User: The target is a bacterial ferrochelatase, and the binder is a minibinder of 89 residues.

Target sequence: MAQVSAQPQEHVILFPLFPQYSATSTAPLYDAVAKWVVKQRNLPGLTVIRDYYQHPLFIQSLAQSVRDYQAIHGQPEKLLMSFHGIPQPYADKGDPYADRCRITGKLLAKALGLSEDQYAISFQSRFGKQEWIKPYTDVLLEDWAKQGVKSIQVMSPAFSADCLETLEELAIENAETFKALGGESYRYIPALNSREDHLRLLNSLLQANLDALTQTLAH

Starting design: GRKIKRKVKAKNLEEAKSLMTEKQRKIVKEEIERFKEIAEKLAKLFFGSNIKLSDEEIEKYLLIRASKKIDGKNIAYIINALPLEVILN

Modelled complex:
Amino acid sequence: MAQVSAQPQEHVILFPLFPQYSATSTAPLYDAVAKWVVKQRNLPGLTVIRDYYQHPLFIQSLAQSVRDYQAIHGQPEKLLMSFHGIPQPYADKGDPYADRCRITGKLLAKALGLSEDQYAISFQSRFGKQEWIKPYTDVLLEDWAKQGVKSIQVMSPAFSADCLETLEELAIENAETFKALGGESYRYIPALNSREDHLRLLNSLLQANLDALTQTLAH
Amino acid sequence: GRKIKRKVKAKNLEEAKSLMTEKQRKIVKEEIERFKEIAEKLAKLFFGSNIKLSDEEIEKYLLIRASKKIDGKNIAYIINALPLEVILN
């Protein structure tokens, strides 16, 4: 924010690339904006693209990434949709993150035509001894291996690009655990990254906000 | 059992890199390049032209900034990808 204000701006569009709103991801941007706003005498107009967890183009992009991957690698017994977790007390106090992740996952399962026994929605990356939102990705993988599930594919719908939580934790560490407990095939489906359908989603969100803004500015 | 991880906050990307293993630094470098690619391709779609982004701002703050004059008014776009936090195993 401070780096933008060197030149007069009529409007600033803020686009956090977090599909589901959370106090741990999107809200820090709001905190930074608030600290900047209270110091300004000539404020620009401000728009935040808060999230897009249920946007049809987002669901279509996720579904197509799964179909493209499975066209090459075949279908697993289970598809695991793993999202970054948050502490349970955050959800108890009104953070909508977990609910929005579950909505994304259910919409994706519907778009893929999956029955309830073909997928799960879980939360990864917990730390410390406090309770986090459930079910836990690592526990679910252990349970499935012990129940005799042999092949799974795992994806990370909360992440716009691959990172430590997807490439180290999901793709390597959790794969090792699943296989050590009797699993045979564990494959990680990459995040949307720079896929063309992902870029069309992001552009559509920017364009819709610009279109609304230009109508206002013309008057 | 449950695996316990300690989350470490950093002020900027350079501080975060100093708390990482070499393997983790490589993954973070590739992550930054993925967001740069997203931002550059998105800027081409949205602005209709190639726009070079500042590597310093991307590396230091994981921020992507652009501005354009639309109907005689300056409009800025700020794309924020991730806060700088380091997770240690």

How does the binder sit?

Model: Its fourth strand pairs backbone to backbone with the target from Glu10 to Leu17. Its second helix runs from the target's Cys163 and Leu164 to the target helix spanning Leu199 to Leu210. All structures here are computer models, and every binding effect is a prediction from scoring their interfaces, not a measurement.

User: What do K7A and N74Q do together?

Model: The predicted effect is neutral, so neither is kept. In the binder's first strand, Ala7 loses the lysine's contact with target Phe127. In the fourth, Gln74 touches target Gln9 and bonds to the Glu10 backbone just as asparagine does.

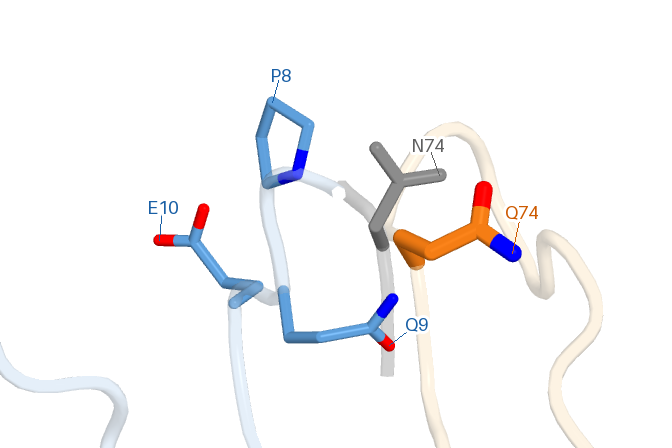
N74Q beside target Pro8, Gln9 and Glu10, with the old side chain gray, the new one orange and target residues blue. These views use one predicted model apiece and draw its polar contacts as dashes; the text follows the consensus of the predictions, so the two can differ.

User: And E57Q?

Model: It is expected neither to help nor to hurt, and is left out. Glu57, in the binder's second strand, only grazes target Gln3, so little is lost when glutamine makes no lasting contact.

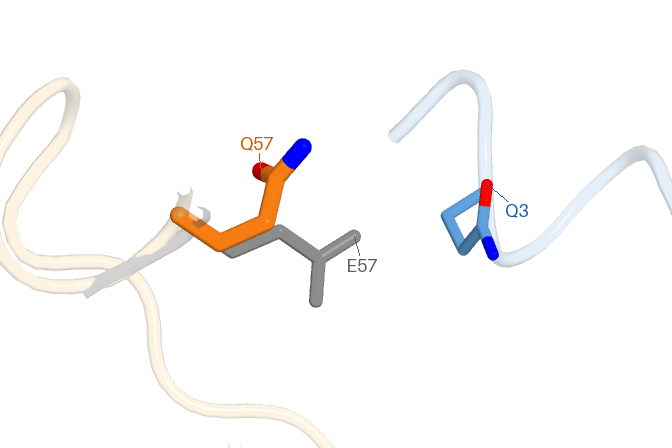
E57Q with target Gln3.

User: How does S54E fare?

Model: It outperforms the start in silico and becomes the working design. Ser54, also in the second strand, has no stable contact, while the longer glutamate hydrogen-bonds to target Gln3. Binder Lys60 also gains contact with target Pro28, and binder Tyr61 bonds to the target's Ser25 backbone. The extra reach may help settle this edge of the interface.

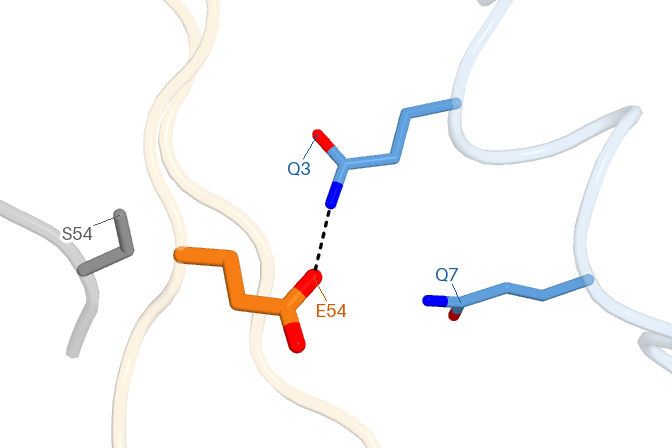
S54E with target Gln3 and Gln7.

User: What about F46L with E59L?

Model: That design is much less likely to bind, by the model, and is dropped. Phe46, in the binder's second helix, spans target Leu206, Gln207 and Leu210, whereas the smaller leucine reaches only Leu206. In a binder loop, Leu59 loses the glutamate's contact with target Ala32. Either loss could be responsible.

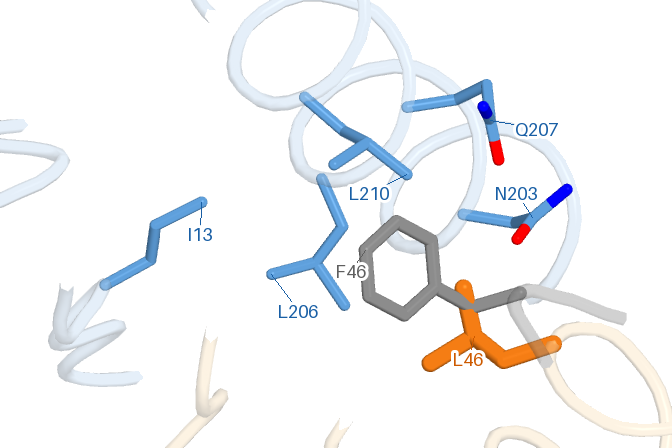
F46L with target Ile13, Asn203, Leu206, Gln207 and Leu210.

User: Y61R and I79E?

Model: The predicted effect is negative, so both are discarded. Tyr61, in the binder's third strand, rests on target Pro28 and Leu29 and bonds to the Ser25 backbone. Ile79, in the fourth, lies against target Leu17. Neither replacement holds a contact, and the binder shifts position. Charged groups probably suit these nonpolar surfaces poorly.

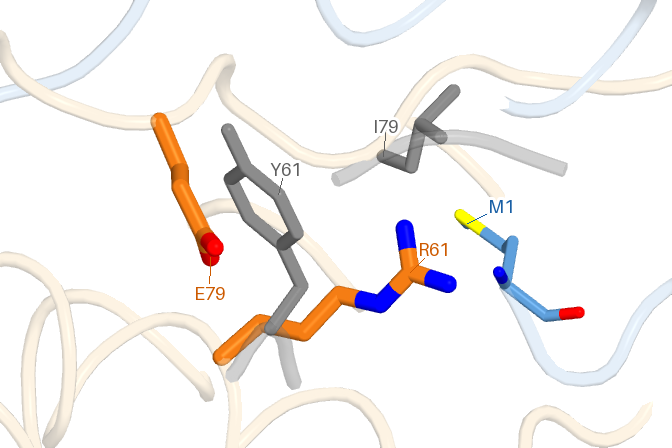
Y61R and I79E near target Met1, with the old binder overlaid on the new pose.

User: What happens with L45F and I79A?

Model: They are expected to hurt badly and are not kept. In the binder's second helix, Leu45 touches target Leu199 and Asn203, but phenylalanine retains only Asn203. Ala79 loses target Leu17 and merely brushes Phe15. Each change gives up contact with a leucine, and their shares of the damage cannot be separated.

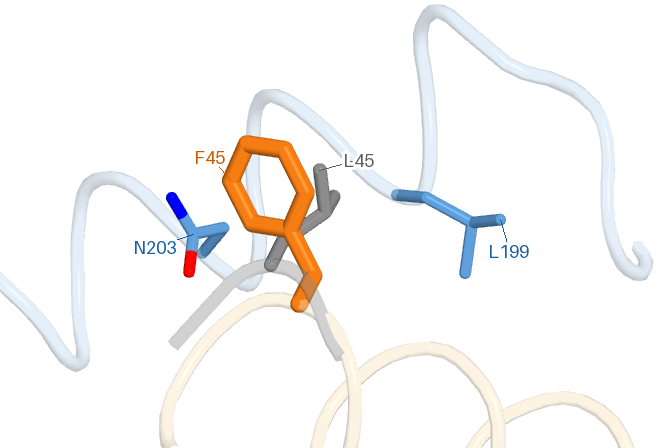
L45F with target Leu199 and Asn203.

User: And M20L with E56A?

Model: The design is about as likely to bind, by the model, and the working design stands. Binder loop position 20 skims target Leu164 with either side chain. In the second strand, Glu56 brushes target Met1, Ala2 and Gln3, and alanine only Gln3. Such faint contacts seem to count for little.

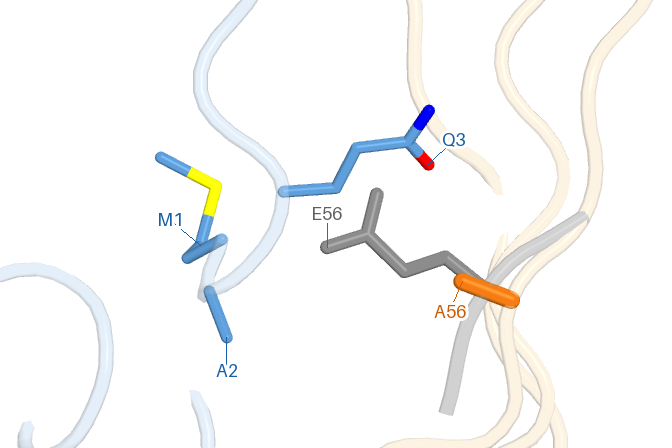
E56A with target Met1, Ala2 and Gln3.

User: How about R65K and K73R?

Model: The pair performs about the same in silico and is set aside. In the binder's third strand, Lys65 keeps target Val4, bonds to its backbone and reaches Gln9. In the fourth, Arg73 keeps target Glu10 and Leu217 and bonds to the latter's backbone. Both swaps preserve positive charge, and the added bonds bring no net predicted gain.

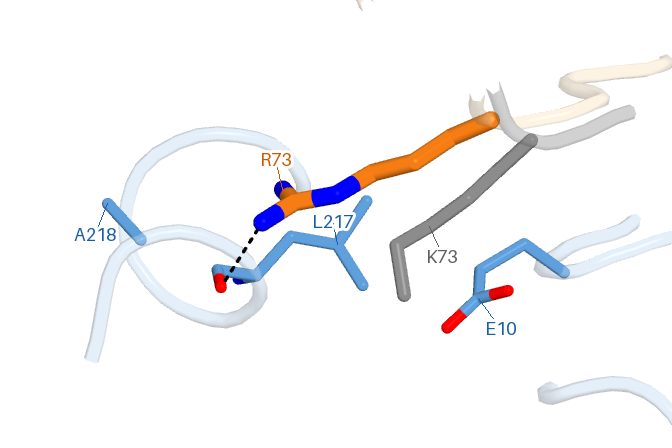
K73R with target Glu10, Leu217 and Ala218.

User: What do I27D and F46Q do?

Model: They underperform in silico, so neither carries forward. Ile27, in the binder's second helix, covers target Cys163, Leu164 and Leu167. Aspartate keeps only Leu164 and puts its negative charge near target Glu168. Binder Gln46 hydrogen-bonds to target Asn203 and Gln207 and still touches Leu206, but loses Leu210. The polar bonds apparently fail to repay the lost nonpolar contact and the likely repulsion.

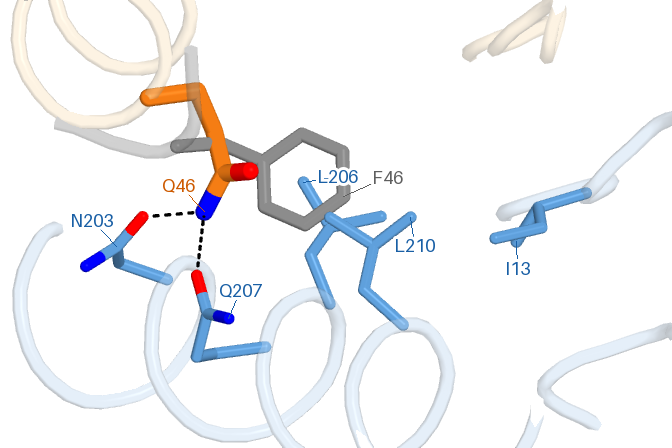
F46Q with target Ile13, Asn203, Leu206, Gln207 and Leu210.

User: And L45H alone?

Model: The predicted effect is strongly negative, and leucine stays. Binder His45 hydrogen-bonds to target Glu196 and still touches Leu199, but loses Asn203. Farther off, binder Lys60 and Tyr61 lose their links to target Pro28 and Ser25. Neither ring tried at position 45 holds both Leu199 and Asn203, suggesting that leucine's branched shape fits better.

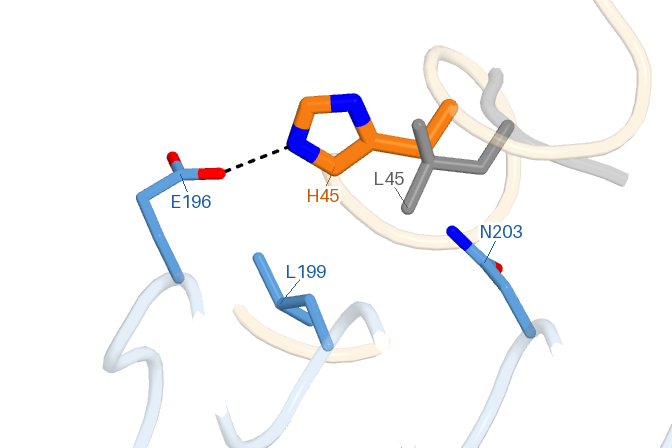
L45H with target Glu196, Leu199 and Asn203.

User: What about D55L with N74I?

Model: This design is more likely to bind, by the model, and becomes the working design. Position 55, in the binder's second strand, has no steady contact either way. Binder Ile74 gives up a hydrogen bond to the target's Pro8 backbone, adds contact with Gln7, and keeps Gln9 and the backbone pairing with Glu10 and His11. Isoleucine generally favors strands and may steady this one, but neither change is tested alone.

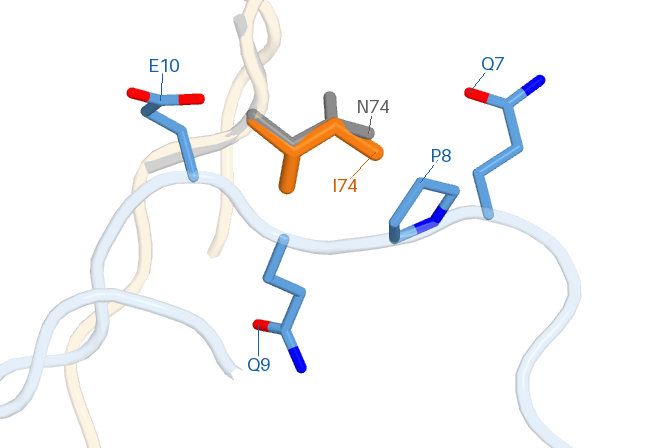
N74I with target Gln7, Pro8, Gln9 and Glu10.

User: How does K41S fare?

Model: No real difference is predicted, so lysine stays. In the binder's second helix, serine touches target Leu199 as lysine does, suggesting that this contact needs neither length nor charge.

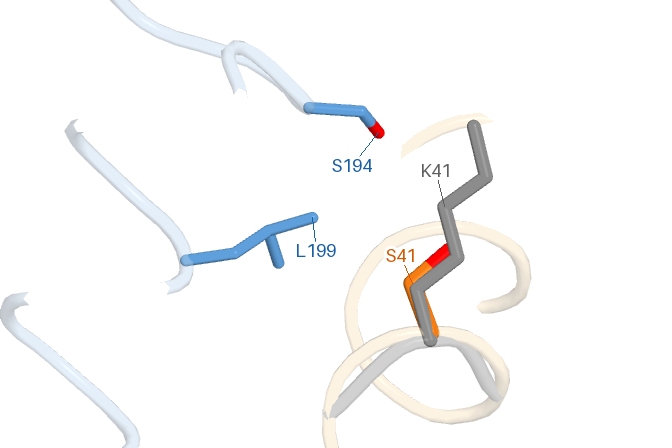
K41S with target Ser194 and Leu199.

User: And I27L with F47Y?

Model: The pair is expected to hurt and is dropped. Binder Leu27 keeps target Leu164 and Leu167 but loses Cys163, while binder Gln24 loses its bond to target Glu168. Position 47, in the same helix, has no steady target contact with either ring. Isoleucine's branching may fit better, though the tyrosine could be disturbing the binder itself.

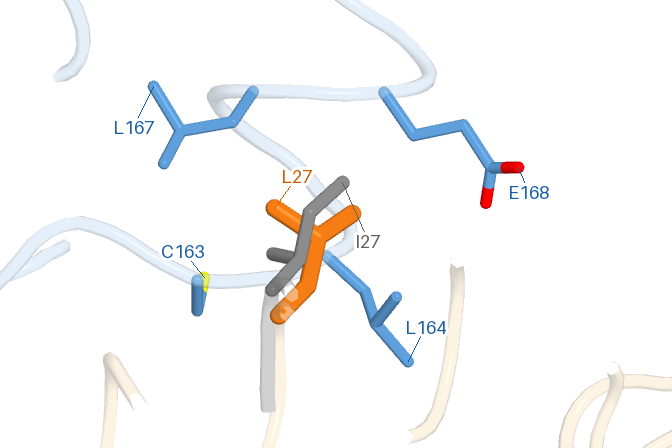
I27L with target Cys163, Leu164, Leu167 and Glu168.

User: What about K41R with F47M?

Model: That design underperforms by a wide margin in silico and is discarded. Binder Arg41 keeps target Leu199 and adds a salt bridge to Glu196 and a bond to the Ser194 backbone. Met47, like phenylalanine, stays off the target. These contacts do not explain the drop. Phe47 may support the binder's fold, but it is never changed alone.

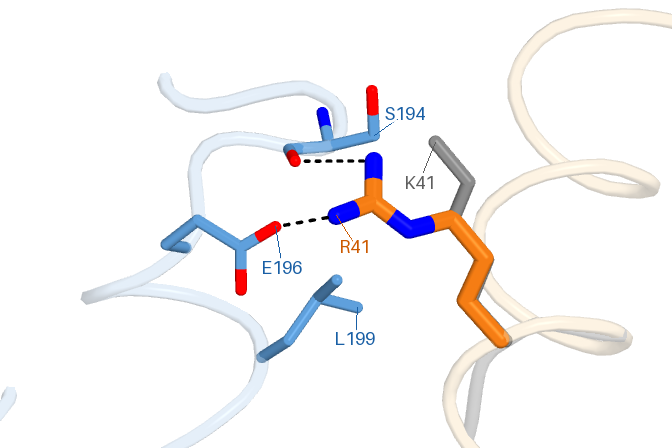
K41R with target Ser194, Glu196 and Leu199.

User: What does E57Q do on the current working design?

Model: Its predicted effect is again neutral, and it is not adopted. Neither side chain holds onto the target, and binder Tyr61 loses its bond to target Ser25 at no evident cost.

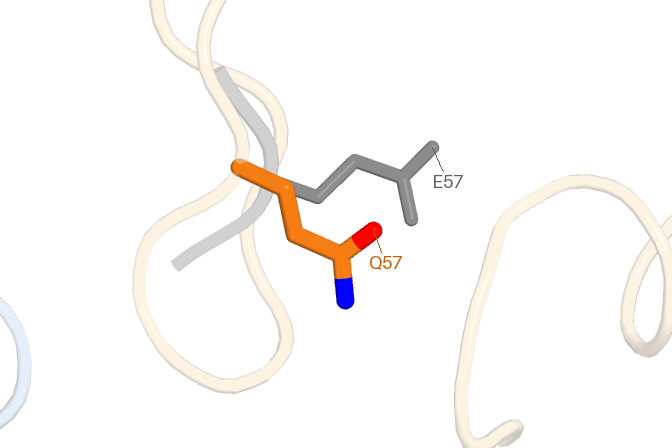
E57Q, with no target residue close enough to draw.

User: And K17L together with E57Q?

Model: The combination is expected to help and becomes the working design. Position 17, in the binder's first helix, has no steady target contact before or after, and binder Gln57 only grazes target Met1. Since E57Q alone is neutral, the gain seems to need K17L, by itself or in combination. The contacts do not explain it, though leucine might stabilize the binder's fold.

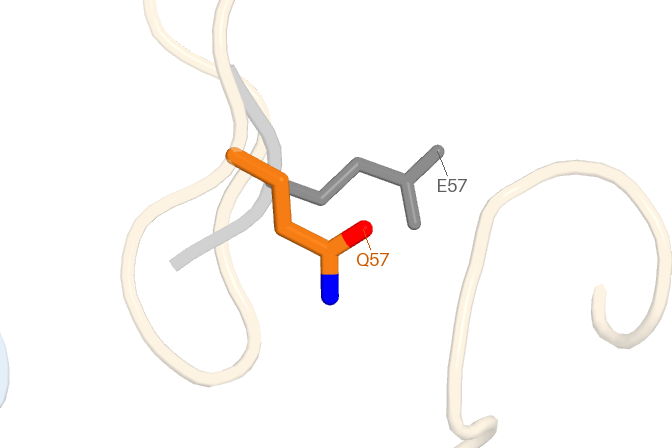
E57Q in the design with K17L, with no target residue near enough to show.

User: How about E31L and L42N?

Model: The design is less likely to bind, by the model, and neither change is kept. In the binder's second helix, Leu31 adds target Asp162 and Leu167 to the glutamate's contact with Cys163. Leu42 lies against target Leu202, Asn203 and Leu206, while asparagine keeps Leu202, bonds to the Asn203 backbone and loses Leu206. A polar group among leucines is a plausible cause, though not an isolated one.

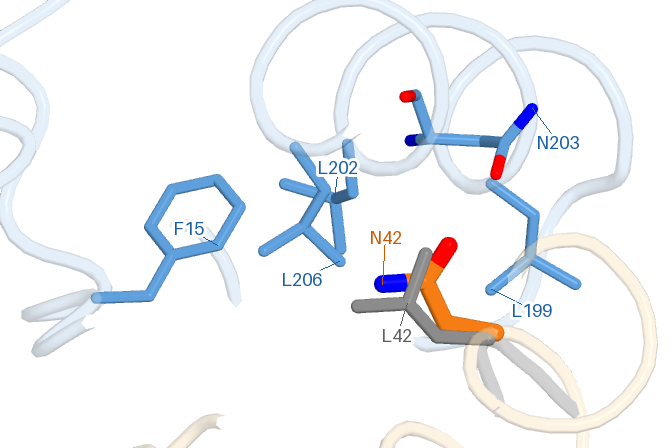
L42N with target Phe15, Leu199, Leu202, Asn203 and Leu206.

User: Which design is best overall?

Model: The one carrying K17L, S54E, D55L, E57Q and N74I. It far outperforms the start in silico, and its interface is predicted with confidence.

Final design: GRKIKRKVKAKNLEEALSLMTEKQRKIVKEEIERFKEIAEKLAKLFFGSNIKLELEQIEKYLLIRASKKIDGKIIAYIINALPLEVILN

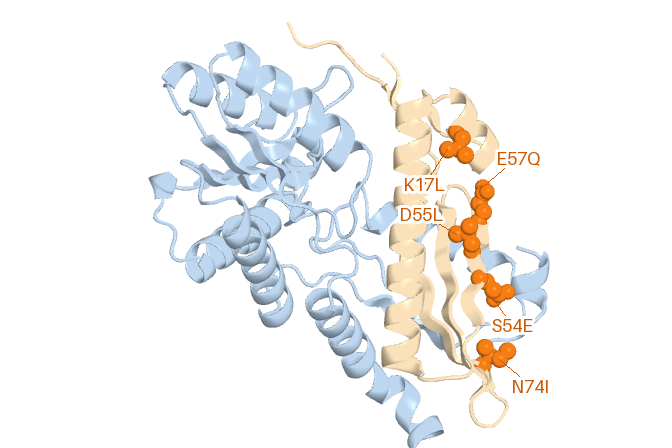
The final complex, with the target pale blue, the binder pale orange and side chains that differ from the start as orange spheres.

User: So what does this target want from a binder?

Model: The predictions favor a strand paired with the target's edge from Glu10 onward, with binder Ile74 at its start and nonpolar Ile79 against target Leu17. Alongside it, they favor a helix presenting Leu42, Leu45 and Phe46 to the target's leucine-rich stretch from Leu199 to Leu210, and Ile27 to target Cys163, Leu164 and Leu167. At the rim, they favor binder Glu54, long enough to reach the target's N-terminus, and aromatic Tyr61 over target Pro28 and Leu29.

They disfavor shrinking these nonpolar side chains or making them polar or charged, even when a new hydrogen bond forms. They also argue against a ring at binder position 45 and for caution in replacing Phe47. The evidence is most direct for positions 45 and 54, since most of the others change only in pairs.